A stretch of exposed beta strand poses a double chemical problem: its backbone needs hydrogen-bond partners, while the side chains around it need suitable neighbours. On this target, a thioesterase from Actinomycetes, those side chains include aromatic rings, small hydroxyl groups and a few charges.

Target sequence: MTQRPDRLTFQLAYGDCDVVGIAYFGIYYRWMERAYTTWLYSQGIRSGEMQEQLGILTVGISSGATYIQAVKVFDELTCQVVLDRIGASSYVVGYEFTRDDELVTRGQMTYACRDLDWKKAPVPEKLRAVLESLPAPRFDVPKGG

Starting minibinder, 90 residues: MKLTLTKRVRIDNPDYVTAVQEYKSEDGGRFKLSARRDKKNDRIYISFSVSKDEDDDDPSKFKSLREQHELFEEQYPELLEELLEELDEN

This is the structural model for those sequences.
């Protein structure tokens, strides 16, 4: 059995969806954060210990999602972590949520690297290499959303 | 804490209708809610984002994304309803 540390599967429960069939957007934030930190841990990086391990802090500066298809209670979703973009001192992690291998929601989180004096810091080489090992996005998301 | 509307845009062209509303909290959180209706297939895509003030270098003012999400979540149903009304305006 092949384990995929860059994927997380979960089932929607009561309270995760509104009456219109849109999962509560706050639950996506929690699932994205969990998927990312779990994957980082599999790569030897504990998100709460980056200062000690890498000499920098990463700070979440934005997050968001686009709802593409309605979901409902008890749907089973798989979150695939991908790399959207990486720059000199920041990067964007993408999240492709699928149900039966069809995209239902596309999320992203932007992180900035800061040194211990809270100044911009470059993405450390170890972190860059780990991020660049993520799969490429599978889906084209509609523009303008 | 109160969210103040800072940007309101509606775009209606042959391919789609888009409505975008941006808000700011007093502590520098920024919230964007947008919806787009594709005219060819009549699908609606709803997106949101939560972010921090770009120029905040003072760590004592730093709020976590989690805290910003919690603020936005309290008001999200009403903001979404307003957005969807604007999307379908005229």
């Amino acid at each position: 059995m092949t384990q995929r540390p860059d994927r997380l599967t979960f089932q929607l429960a009561y309270g995760d969806c509104d009456v219109v069939g849109i999962a509560y957007f706050g639950i996506y934030y929690r699932w994205m954060e969990r998927a990312y930190t779990t994957w980082l841990y599999s790569q030897g990086i504990r998100s709460g210990e980056m200062q000690e391990q890498l000499g920098i802090l990463t700070v979440g500066i934005s997050s968001g999602a686009t709802y593409i298809q309605a979901v409902k209670v008890f749907d089973e979703l798989t979150c695939q972590v991908v790399l959207d973009r990486i720059g000199a001192s920041s990067y964007v992690v993408g999240y492709e949520f699928t149900r039966d291998d069809e995209l239902v929601t596309r999320g992203q989180m932007t992180y900035a690297c800061r040194d211990l004096d809270w100044k911009k810091a470059p993405v450390p080489e170890k972190l860059r290499a780990v991020l660049e090992s993520l799969p490429a996005p599978r889906f084209d998301v509609p523009k303008g959303g | 804490m109160k969210l103040t509307l800072t940007k309101r845009v509606r775009i209606d062209n042959p391919d789609y209708v888009t409505a975008v509303q941006e808000y700011k909290s007093e502590d520098g959180g920024r919230f964007k809610l947008s919806a787009r209706r594709d005219k060819k297939n009549d699908r609606i895509y709803i997106s949101f984002s939560v972010s921090k003030d770009e120029d905040d270098d003072d760590p004592s003012k730093f709020k976590s994304l989690r805290e910003q999400h919690e603020l936005f979540e309290e008001q999200y149903p009403e903001l979404l309803e307003e957005l969807l009304e604007e999307l379908d305006e005229n």

Every structure and binding effect described here is computed, not measured. Substitutions are made in the binder, and each mutant is compared with the parent, the best design so far. At the start, the binder's fourth strand pairs with the target strand, and its first helix lies against target Phe25 and Tyr29.

Is arginine 66 to glutamate an improvement over the parent? This helix arginine touches target Tyr29 and forms a salt bridge with target Glu33.

Result: No, predicted binding is on par. Glutamate still touches Tyr29 but puts a like charge near Glu33, suggesting that the bridge contributes little.

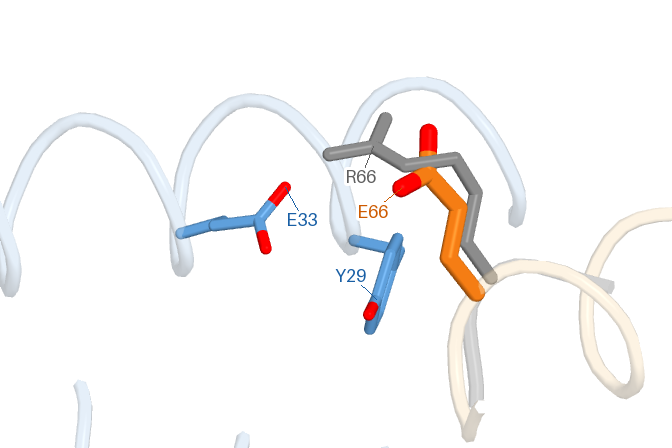
Arginine 66 (gray) to glutamate (orange), with target Tyr29 and Glu33 (blue). The close-ups each come from a single predicted structure, whose polar contacts are dashed; the discussion ignores those that don't recur across predictions.

Does the binder hold on as well with phenylalanine 62 to methionine and tyrosine 76 to leucine? The helix phenylalanine rests against target Val59 and Trp118, the loop tyrosine against target Phe25.

Result: Yes, about as well in the prediction. Leucine keeps the Phe25 contact, while methionine finds no lasting partner. Neither binder ring seems essential here.

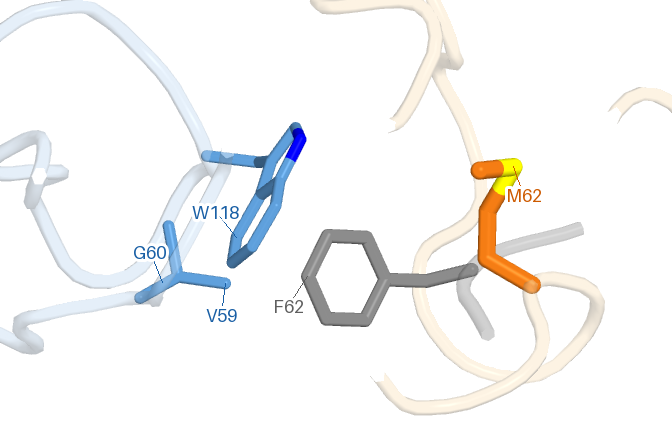
Phenylalanine 62 to methionine, with target Val59, Gly60 and Trp118.

What happens to affinity with proline 59 to alanine and leucine 65 to arginine? The loop proline touches target Trp118; the helix leucine sits against target Tyr29, Gly60 and Ser62.

Result: Predicted affinity falls. Alanine still reaches Trp118. Arginine hydrogen-bonds to the Gly60 backbone but leaves Tyr29 and Ser62. A long, charged side chain may fit poorly here, though neither substitution is tested alone.

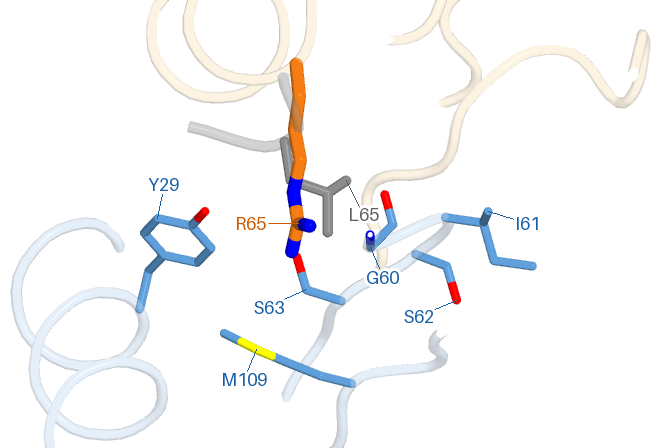
Leucine 65 to arginine, with target Tyr29, Gly60 and Ser62.

Does proline 59 to isoleucine with arginine 66 to leucine improve on the parent? The proline meets target Trp118, the arginine target Tyr29 and Glu33.

Result: No, the two are computed to be comparable. Isoleucine loses Trp118, while leucine lies against target Tyr29 and Arg30. New packing may offset the losses.

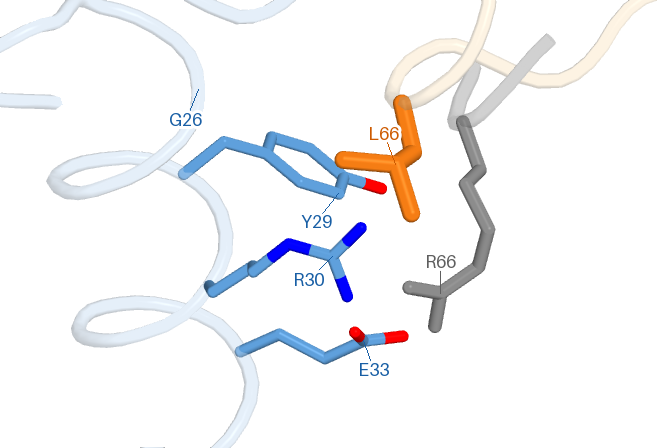
Arginine 66 to leucine, with target Tyr29, Arg30 and Glu33.

Does the binder keep its hold with phenylalanine 48 to aspartate? This fourth-strand residue contacts target Phe25, Gly64, Ala65 and Tyr67, pairing its backbone with Ala65.

Result: Yes, and it is predicted to hold even better. Aspartate keeps the backbone pairing, still touches both rings and adds a hydrogen bond to Tyr67, which may explain the gain. This mutant becomes the parent.

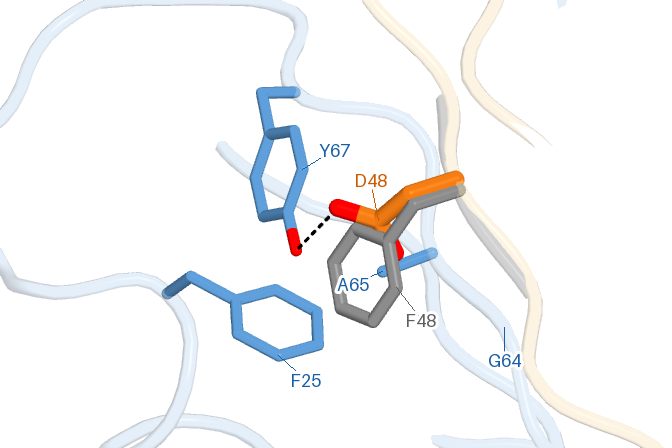
Phenylalanine 48 to aspartate, with target Phe25, Ala65 and Tyr67.

How does affinity respond to lysine 32 to valine? This third-strand lysine has no regular partner on the target.

Result: Modelled affinity holds steady. Valine has no partner either, so the position probably matters little.

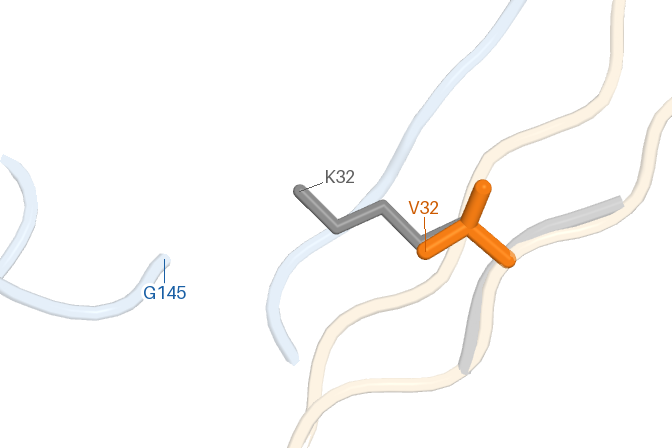
Lysine 32 to valine, with target Gly145.

Is serine 34 to alanine with proline 59 to glutamate an improvement? The third-strand serine grazes target Gly144 and Gly145, and the proline leans on target Trp118.

Result: No, expected binding is about equal. Alanine settles against Gly145 and glutamate keeps the Trp118 contact, so little appears to change.

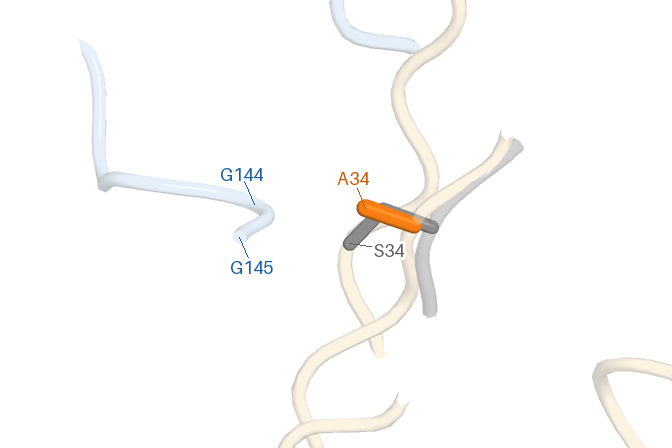
Serine 34 to alanine, with target Gly144 and Gly145.

Is the hold as good with tyrosine 45 to phenylalanine and glutamate 73 to arginine? The fourth-strand tyrosine touches target Ile68. The helix glutamate meets target Phe25 and Gly26 and forms a salt bridge with target Arg30.

Result: Yes, it is predicted to be about as good. Phenylalanine retains Ile68, and arginine retains only Phe25. Both the hydroxyl and the bridge seem dispensable in this parent.

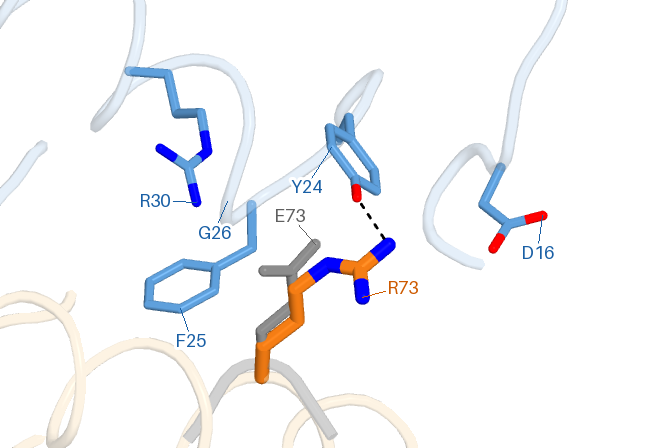
Glutamate 73 to arginine, with target Phe25, Gly26 and Arg30.

What do histidine 69 to tryptophan and glutamate 73 to methionine do to affinity? The helix histidine touches target Phe25 and Tyr29 and hydrogen-bonds to target Ser63; the glutamate contacts target Phe25, Gly26 and Arg30.

Result: Computed affinity rises, and both substitutions enter the parent. Neither new side chain stays in contact with the target, but the binder shifts. Its Tyr45 reaches target Thr66, while its Val50 backbone and Ser51 hydrogen-bond to target Ser62. The benefit may come indirectly, from this repositioning.

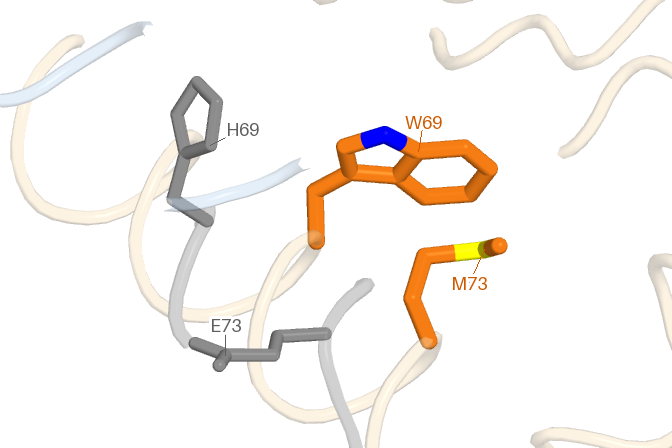
Histidine 69 to tryptophan and glutamate 73 to methionine, with the old binder overlaid on the new pose and no target residue near enough to draw.

Does arginine 43 to histidine with tryptophan 69 to histidine beat the parent? The fourth-strand arginine only brushes target Ile68 and Gln69, and the tryptophan has no lasting target contact.

Result: No, it is a predicted step backward. Binder His43 hydrogen-bonds to the Ile68 backbone, and binder His69 touches target Tyr29. The pose shifts and the newly gained Thr66 and Ser62 interactions disappear, possibly outweighing these additions.

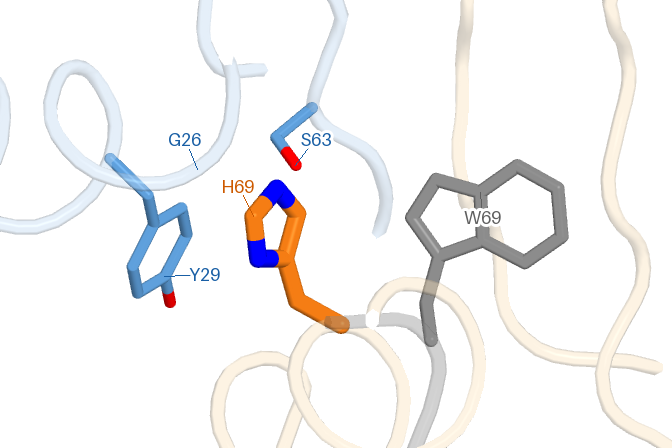
Tryptophan 69 to histidine, with target Gly26, Tyr29 and Ser63.

Does the binder hold as firmly with serine 60 to glutamate and tryptophan 69 to histidine? Neither helix residue consistently touches the target in the parent.

Result: No, its modelled hold is weaker. Glutamate finds no partner, while histidine meets target Tyr29. The same strand interactions disappear, which casts suspicion on the shared substitution at 69.

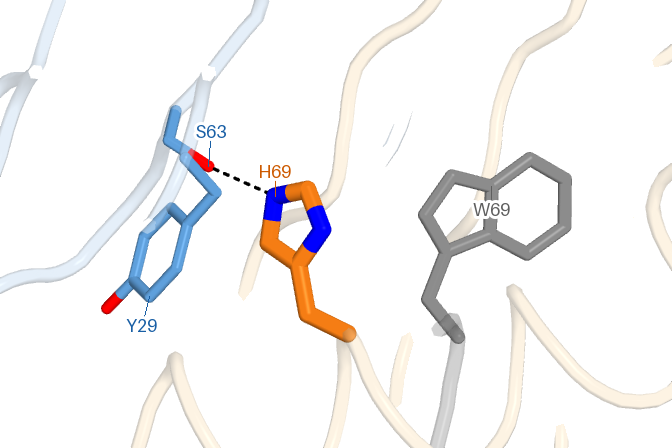
Tryptophan 69 to histidine, with target Tyr29 and Ser63 and the old binder overlaid on the new pose.

What becomes of affinity with tyrosine 45 to isoleucine and lysine 52 to serine? The tyrosine spans target Thr66, Ile68 and Pro142. The loop lysine rests on target Ile61 and pairs with its backbone.

Result: Predicted affinity drops. Isoleucine reaches only Thr66. Serine keeps the pairing and adds a hydrogen bond, but neither it nor binder Glu54 packs against Ile61. Lost packing at either site could be responsible.

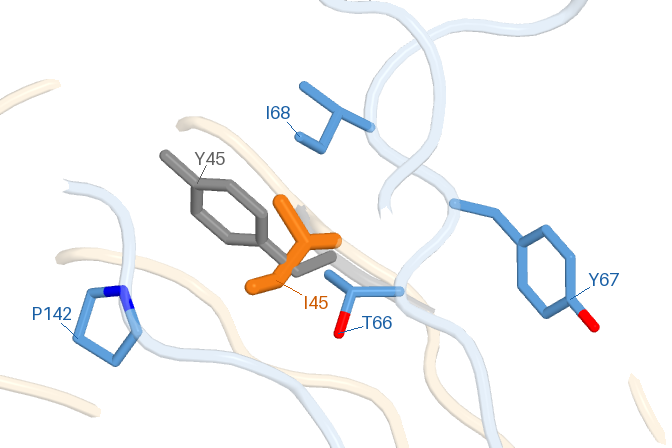
Tyrosine 45 to isoleucine, with target Thr66, Ile68 and Pro142.

Is threonine 18 to isoleucine with lysine 52 to alanine an advance? The second-strand threonine lacks a regular target contact; the lysine lies against target Ile61.

Result: No, it is level with the parent in the prediction. Isoleucine reaches target Gly144, and alanine keeps only the backbone pairing. Unless the new contact compensates, the lysine side chain looks expendable, pointing to binder Tyr45 in the preceding loss.

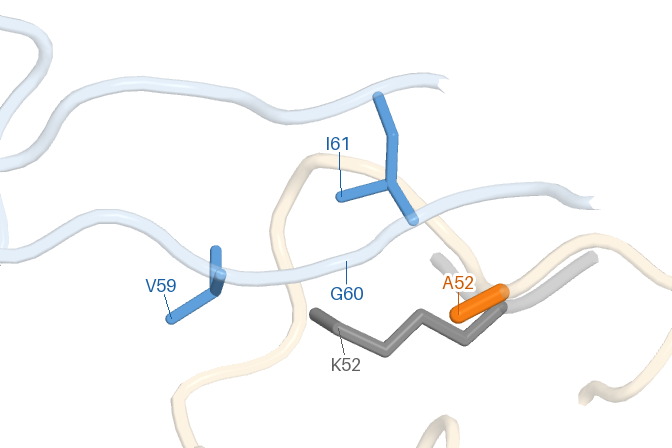
Lysine 52 to alanine, with target Val59, Gly60 and Ile61.

Does the binder grip as well with isoleucine 46 to leucine and tryptophan 69 to histidine? The fourth-strand isoleucine touches target Phe25 and Tyr67 and pairs with the latter's backbone; the tryptophan lacks a target partner.

Result: No, it is expected to grip less well. Leucine keeps Tyr67 but loses Phe25, while histidine meets target Phe25 and Tyr29. The change at 69 may account for the decline, leaving leucine's effect uncertain.

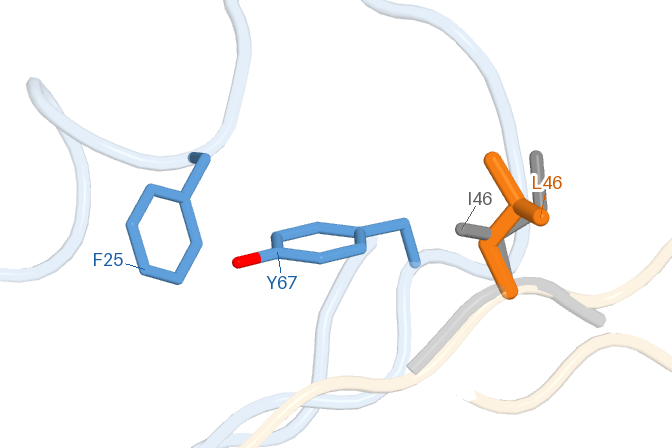
Isoleucine 46 to leucine, with target Phe25 and Tyr67.

What happens to affinity with lysine 32 to serine and serine 47 to asparagine? The lysine has no target partner. The fourth-strand serine hydrogen-bonds to target Thr66 and touches target Gly144.

Result: Computed affinity stays about the same. Position 32 remains unengaged, while asparagine keeps both contacts and bonds to the backbone of target Ala65. That may balance the loss of the hydrogen bonds to target Ser62.

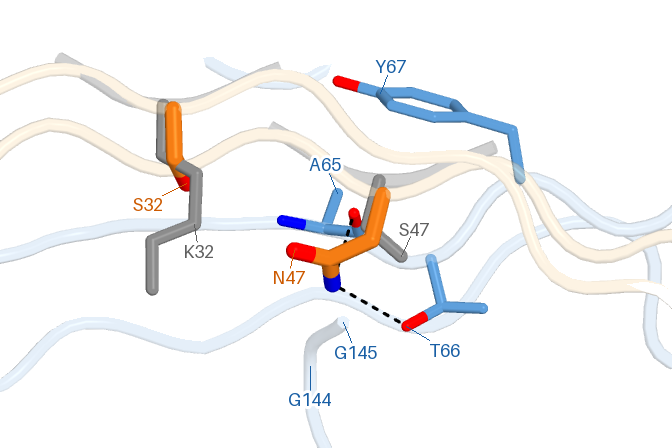
Serine 47 to asparagine and lysine 32 to serine, with target Ala65, Thr66 and Gly144.

Is tryptophan 69 to histidine alone an improvement? The parent's tryptophan makes no persistent contact with the target.

Result: No, predicted binding is worse. Histidine touches target Phe25 and Tyr29, yet binder Tyr45 leaves target Thr66 and the hydrogen bonds to target Ser62 vanish. Tryptophan itself therefore matters, perhaps because its bulk changes how the binder sits.

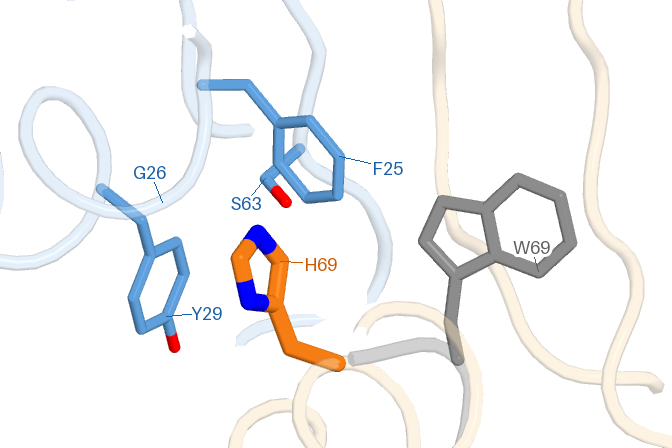
Tryptophan 69 to histidine, with target Phe25, Tyr29 and Ser63.

The best design carries phenylalanine 48 to aspartate, histidine 69 to tryptophan and glutamate 73 to methionine. It is predicted to bind far better than the start, with a confidently modelled interface.

Final sequence: MKLTLTKRVRIDNPDYVTAVQEYKSEDGGRFKLSARRDKKNDRIYISDSVSKDEDDDDPSKFKSLREQWELFMEQYPELLEELLEELDEN

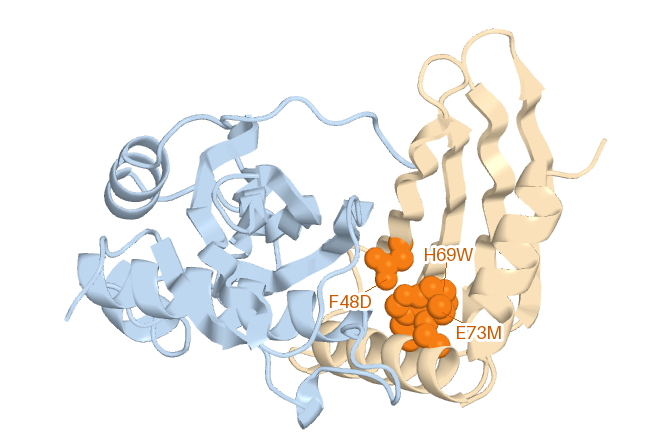
The final complex, with the target pale blue, the binder pale orange and the substituted side chains as orange spheres.

The predictions favor a binder whose backbone at 46, 48, 50 and 52 pairs with target Tyr67, Ala65, Ser63 and Ile61. They prefer aspartate to phenylalanine at 48, probably for its hydrogen bond to Tyr67, and appear to favor an aromatic ring at 45, beside target Ile68. In the helix they prefer tryptophan at 69, although methionine's separate contribution at 73 is unknown. Binder positions 32, 59 and 66 tolerate varied side chains, and salt bridges to target Arg30 and Glu33 seem optional.

The clearest thing to avoid is histidine at 69, despite its extra contacts. Arginine at 65 and isoleucine at 45 also look unfavorable, though that evidence comes only from paired substitutions.